Side-chain replacements in a minibinder against a surface-adhesin protein E-like domain-containing protein

Target sequence: MKRIFFVLPFALIATKELYAASWLPVFSSDTDRYYINIESVKKTSYGMVNAWFKKEIVKDTVKDGQTIGDYTLLMYQVDCEQRKYGVLSAQAYKNNKHMPNSSFTSSYSEMTPAVPESIGEGVVDKSCKAWEMLSVKY

Starting binder, 66 residues: EEEYEISEEEFRKRFGDFFYSIFFGPPYNKKNKKLQKELKEEALRIAKKSGDPKLVRIMEKLFSDD

Modelled complex:
Amino acid sequence: MKRIFFVLPFALIATKELYAASWLPVFSSDTDRYYINIESVKKTSYGMVNAWFKKEIVKDTVKDGQTIGDYTLLMYQVDCEQRKYGVLSAQAYKNNKHMPNSSFTSSYSEMTPAVPESIGEGVVDKSCKAWEMLSVKY
Amino acid sequence: EEEYEISEEEFRKRFGDFFYSIFFGPPYNKKNKKLQKELKEEALRIAKKSGDPKLVRIMEKLFSDD
């Protein structure tokens, strides 16, 4: 007769995905680096793609109470067919502290065309491609 | 019937420099192959560290021109 003693060490299971949000770099301007949160990418019931980006200052630029290393979290709303986008939320941070007076959230945004070689082109391209890849069945 | 588009100057006047920089900031040059390669390598390094092969595949495609 075999005696099977089953011991389940809890430490073996919890090695993956310790990040709740992962910021992955996707494009840059001369002054700012942009990161996408892939987990945040969603298609809305009315057919637009919403995604969170982080805009991090990497060179000295125009003063807005922020400097190198400070960032703004931006929720873009993207129309992938018309290649237009808007901003539904901007949450500014200084020294990792929220700046509520420089932040907003709205249920509506005016939509702006993604001008070639602008930040808007980057936002549309990366958001729409990320959604496409997330919606693919393996 | 009138189609309204907001100009850069009008946007800046209405929304200030902060929101102007969100829409009309410095050019994003997607044809800068050195920069794109550096961003891709960093993104893949982070994705591989996560241990999620789906995330790696997504990031590879995000830097593809296809």

The target is a surface-adhesin protein E-like domain-containing protein, or possibly one domain of it. Binder helix 2 lies on strands bearing target L74, Y76, Y85 and V87, and the following loop reaches target E117 to G122. Helix 3 crosses target L24 to S28, while helix 4 meets target L24, I38 and the helical stretch from K126 to L134.

All structures and effects described here come from computation, and none from experiment. Each step makes one or two replacements in the template, meaning the best design so far. Residues belong to the binder unless marked as the target's.

Problem 1. What do Y28F and D66G together do to the starting design?

Solution. Computed binding goes down. In the loop after helix 2, F28 keeps the tyrosine's backbone hydrogen bond with target E117, but the ring leaves target F27 and touches target S29 and E121. Nearby, P26 loses target S29. Position 66 has no lasting contact in either form, so the missing hydroxyl is the likelier cause, although the pair cannot be separated.

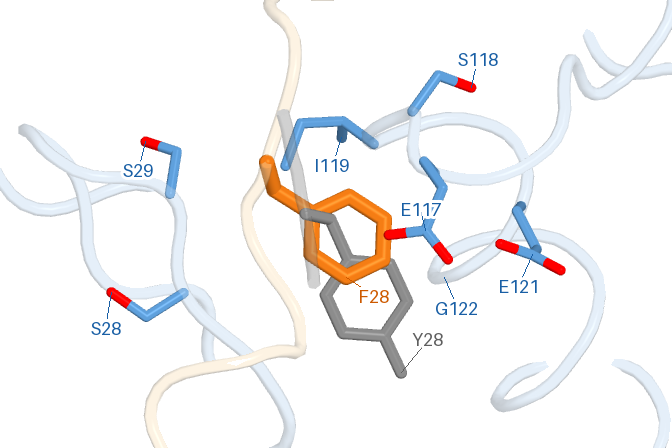
Y28F beside target S28, S29, E117, I119 and E121, with the old side chain gray, the new one orange and target residues blue. Dashes in these pictures mark polar contacts in a single prediction; only those that persist from model to model count as bonds in the text.

Problem 2. How does the template respond to A43M with L55F?

Solution. The pair is predicted to be very damaging. A43 in helix 3 sits against target P25, and L55 in helix 4 against target L24 and I38. Both replacements add bulk, and the variant cannot be placed reliably on the target. One or both sites probably lack the room.

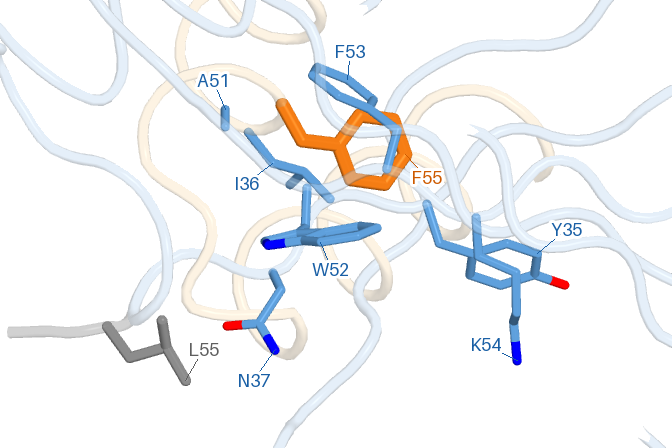
L55F with the variant overlaid on the template's pose, showing target Y35, I36, N37 and A51 to K54.

Problem 3. What follows from combining P26D and K61R?

Solution. Predicted binding is reduced. The template's loop residue P26 touches target S29, and K61 in helix 4 lies against target M133. No trustworthy arrangement emerges for the variant, so there are no new contacts to explain the loss or assign it to either replacement.

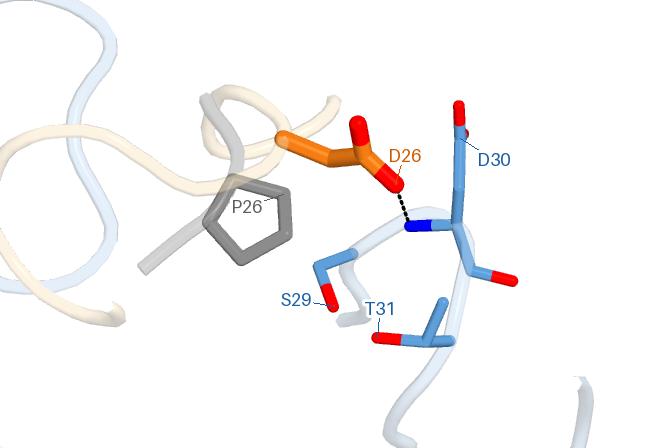
P26D near target S29, D30 and T31.

Problem 4. What is the effect of E42T in helix 3?

Solution. The variant is predicted to bind more weakly. Threonine still touches target P25 but, being short and neutral, cannot keep the glutamate's salt bridge to target R33. New hydrogen bonds from N29 to target S29 and D30 apparently do not make up for that charge pair.

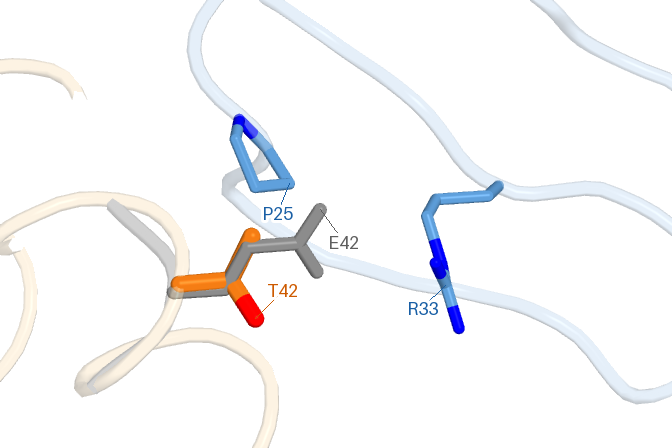
E42T with target P25 and R33.

Problem 5. How do F23L and R57M fare together?

Solution. Predicted binding is improved, and this variant becomes the template. In helix 2, L23 keeps the backbone hydrogen bond to target Y85, though the ring's packing against target Y85 and V87 is absent in this model. In helix 4, R57 only grazes target M133, whereas M57 settles against it.

Elsewhere, K54 gains target L134 and N29 gains target S29 and D30, while S21 loses its hydrogen bond to target K55. The nonpolar pairing of two methionines is a plausible benefit, but neither replacement is tested alone.

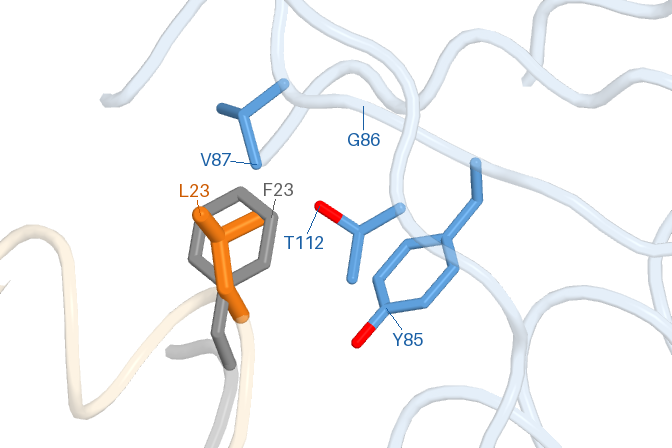
F23L among target Y85, G86, V87 and T112.

Problem 6. What happens when helix 4 takes K54A and K61L?

Solution. Computed binding goes down sharply. Alanine lacks the reach of K54 to target L134. L61 touches target M133 as the lysine does, but M57 loses its contact there. Thinner packing along this target helix may be responsible, as may the removal of two positive charges.

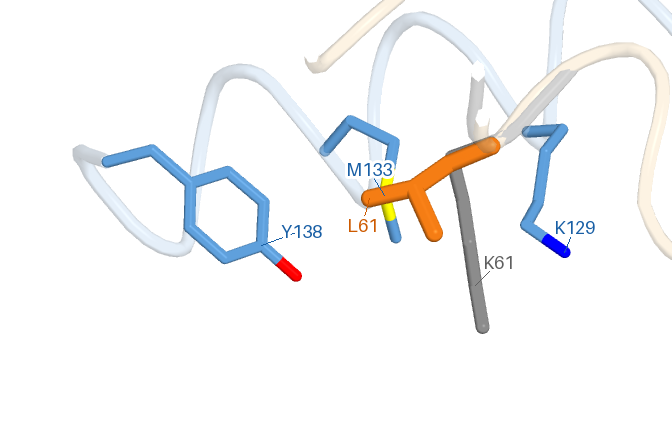
K61L with target K129, M133 and Y138.

Problem 7. What does M59V, also in helix 4, do?

Solution. It is predicted to be advantageous and is carried forward in the template. Methionine touches target L24 and I38, while valine touches only the former, and K61 gains a salt bridge to target E132. The shorter side chain may let the helix seat better, which would outweigh a lost contact.

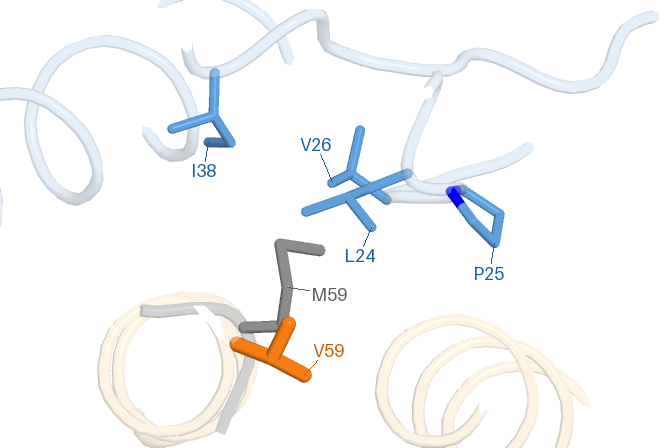
M59V beside target L24, P25, V26 and I38.

Problem 8. How does L62R compare with the template?

Solution. This replacement is predicted to be harmful. L62 in helix 4 nestles among target K126, K129 and A130, and its backbone hydrogen-bonds to target K126. Arginine finds no stable partner, and the binder takes a different pose. Leucine probably suits the hydrocarbon stems of those lysines, whose charged tips would repel arginine.

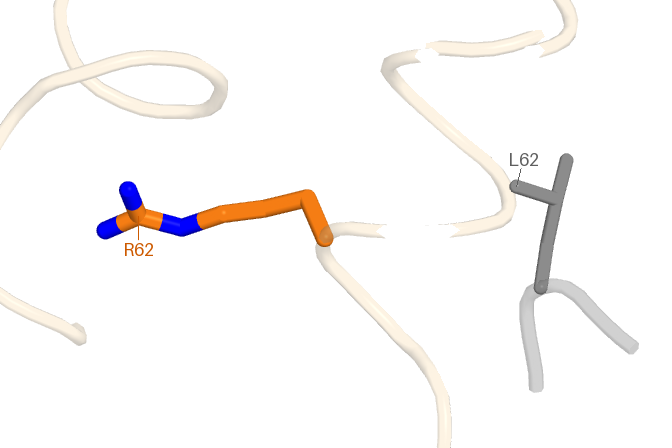
L62R with the template overlaid on the variant's pose and no target residue within drawing range.

Problem 9. What comes of L39K in helix 3?

Solution. The variant is predicted to bind far more weakly. L39 rests against target F27 and R33, and lysine holds on to neither. The binder shifts, and Y28 loses target E121. A likely reason is that a positive charge replaces a nonpolar contact right beside a target arginine.

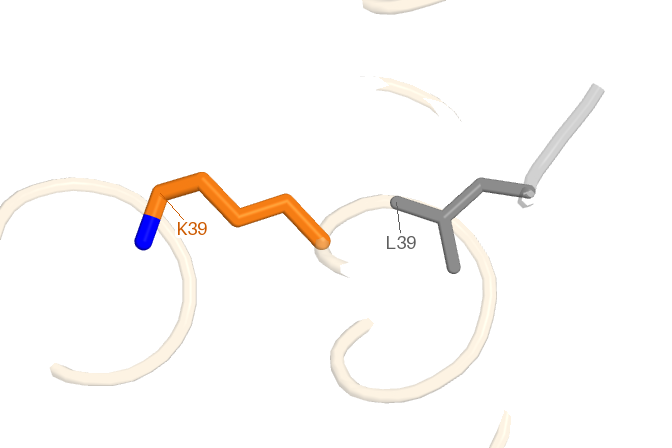
L39K with the template overlaid on the variant's pose and no target residue within drawing range.

Problem 10. What is the result of I22V in helix 2?

Solution. Predicted binding is essentially unchanged, and the template keeps I22. Isoleucine contacts target L74, Y76 and V87, while valine, one carbon smaller, only brushes target Y76 and Y85. Meanwhile E5 picks up target Q91, S103 and T105, which may offset the lost packing.

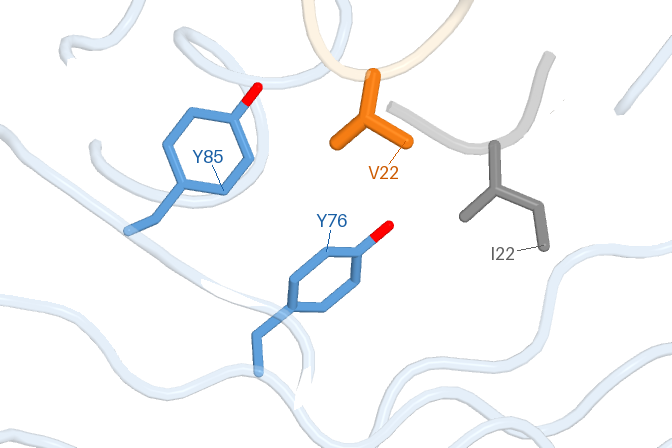
I22V near target Y76 and Y85, with the template overlaid on the variant's pose.

Problem 11. How does F19A, in the same helix, turn out?

Solution. It is predicted to be tolerated, though it is not adopted. F19 lies against target F104, and alanine makes no persistent contact. This aromatic pairing seems to contribute little, a reminder that a visible contact need not be an important one.

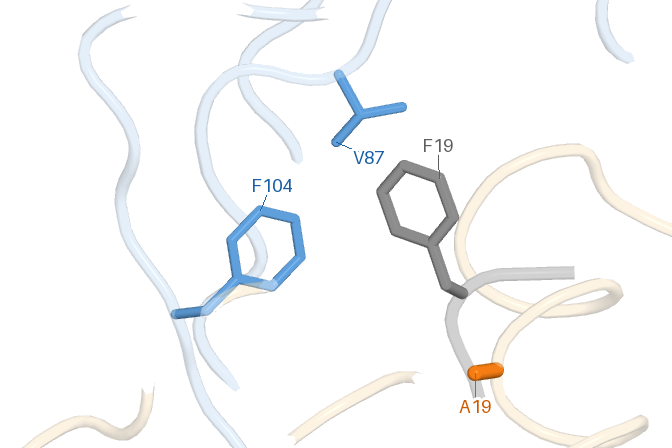
F19A with target V87 and F104.

Problem 12. What do L23Y and P26K do as a pair?

Solution. Computed binding stays about level, so the template stands. In this template L23 contacts target Y85 and V87, with a backbone hydrogen bond to the former, whereas Y23 touches target T112. K26 trades the proline's contact with target S29 for a hydrogen bond to target T31, and F19 loses target F104. Either both positions are permissive or their effects cancel.

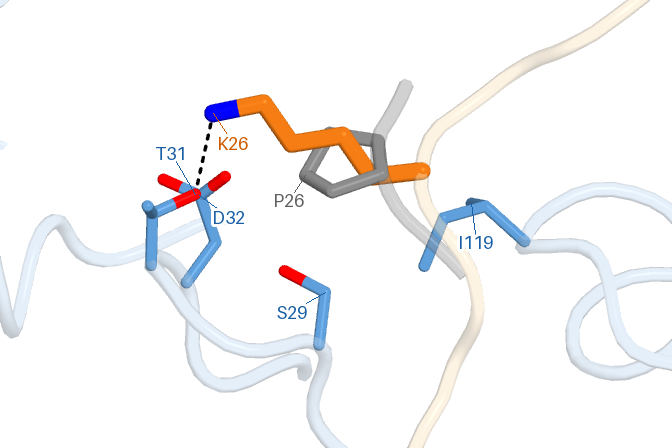
P26K among target S29, T31, D32 and I119.

Problem 13. What is the effect of V59F?

Solution. Predicted binding is greatly reduced. Valine sits against target L24, but with phenylalanine the binder has no dependable placement. Compact valine thus ranks above flexible methionine, and the rigid ring fares badly, which suggests limited space under helix 4.

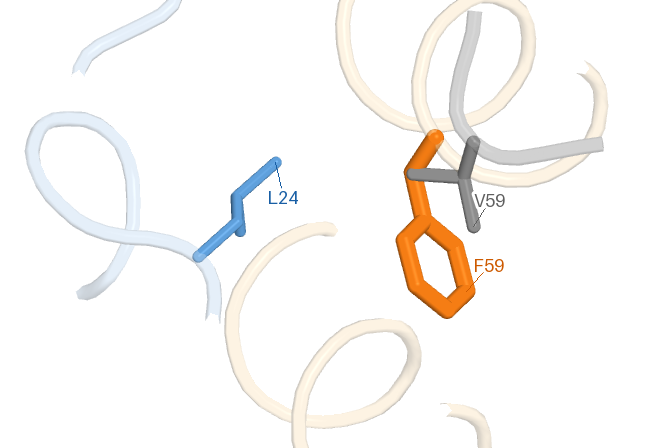
V59F beside target L24.

Problem 14. How does the template take F15W, in the loop before helix 2?

Solution. The replacement is predicted to be harmless, with no clear gain, and is not kept. F15 just skims target N101, whereas tryptophan spreads over target A90, S102, S103 and F104. Elsewhere M57 loses target Y138. The contacts do not readily explain why the broader packing brings no benefit.

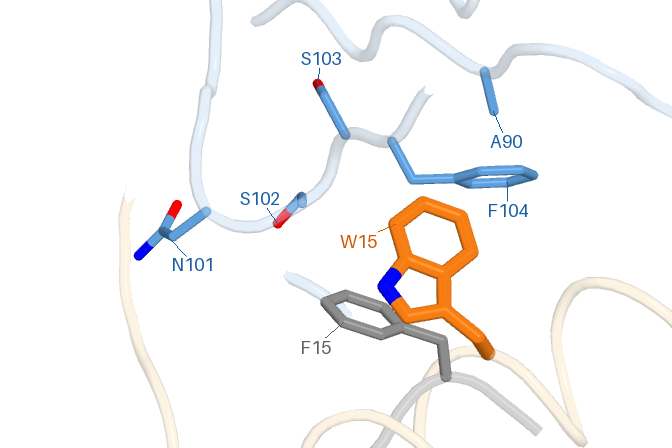
F15W with target A90 and N101 to F104.

Problem 15. What does K61Y do in helix 4?

Solution. The variant is predicted to bind much more tightly and becomes the template. K61 lies against target K129 and M133 and forms a salt bridge with target E132. Tyrosine keeps the first two contacts, and both packs against and hydrogen-bonds to target E132. Farther away, E5 gains target Q91, S103 and F104.

The ring probably covers this helix surface better while its hydroxyl preserves a polar link. Arginine and leucine, tried here in steps 3 and 6, lack that combination, although each comes with a second replacement that clouds the comparison.

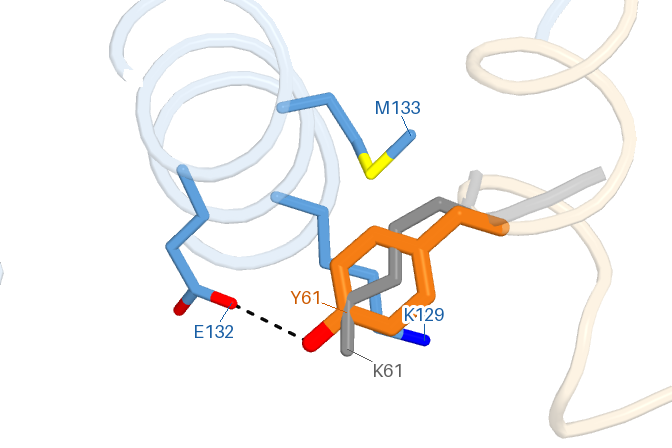
K61Y among target K129, E132 and M133.

Problem 16. What results from I22W with D52V?

Solution. Together they are predicted to be damaging. Tryptophan keeps target L74 and V87 and reaches target A90 and F104, but gives up the isoleucine's contact with target K55 and backbone hydrogen bond to target Y76. F18 also loses target T72, so the large ring may be displacing helix 2. Loop position 52 has no stable target partner in either form, but could still affect the binder's fold.

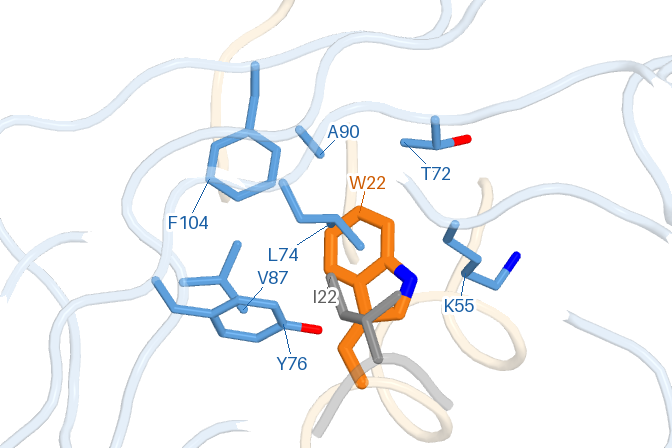
I22W with target K55, T72, L74, Y76, V87, A90 and F104.

Problem 17. How does I6M, near the binder's N-terminus, fare?

Solution. Computed binding goes down, and I6 stays. Isoleucine touches target N101 and shares a backbone hydrogen bond with target S103, while methionine makes only glancing contact there. E5, F11 and R14 lose links to target T105, A90 and N101, respectively, although R12 gains a salt bridge to target E110. Beta-branched isoleucine may favor the extended backbone that holds this segment in place.

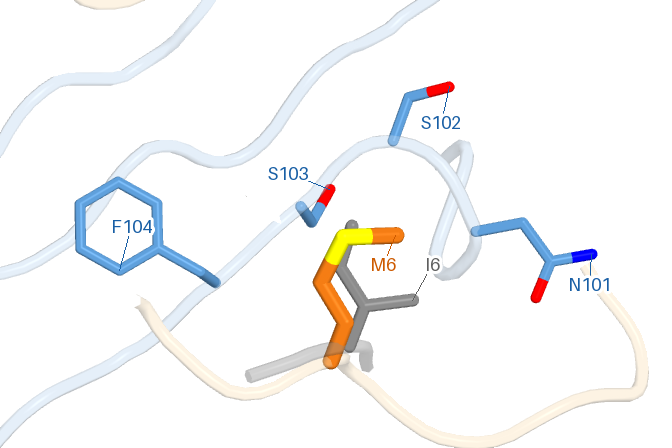
I6M alongside target N101 to F104.

The best design overall is the template from step 15. It carries F23L, R57M, M59V and K61Y, has a confidently modelled interface, and is predicted to bind much more tightly than the start.

Its sequence: EEEYEISEEEFRKRFGDFFYSILFGPPYNKKNKKLQKELKEEALRIAKKSGDPKLVMIVEYLFSDD

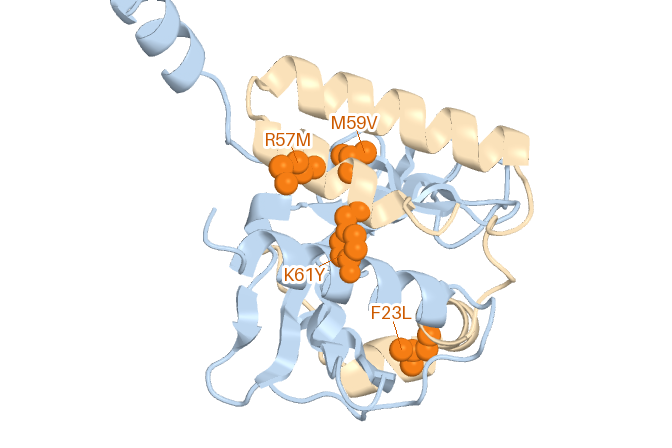
The whole final complex, with the target pale blue, the binder pale orange and side chains that differ from the start as orange spheres.

Against this target, the predictions favor a closely fitted helix 4. That means tyrosine at 61 against target K129, E132 and M133, leucine at 62 between the target's lysines, and compact valine at 59 on target L24. Methionine at 57 and leucine at 23 are favored as a pair. In helix 3, the preference is for nonpolar L39 and acidic E42 beside target R33, and near the N-terminus it is for branched I6. Paired replacements give less certain support for keeping Y28, A43, K54 and L55.

Position 15 accepts a larger ring, and positions 19 and 22 accept smaller nonpolar side chains. The predictions argue against positive charge at 39 or 62, losing the acid at 42, methionine at 6 and an aromatic ring at 59, and more tentatively against extra bulk at 22, 43 and 55.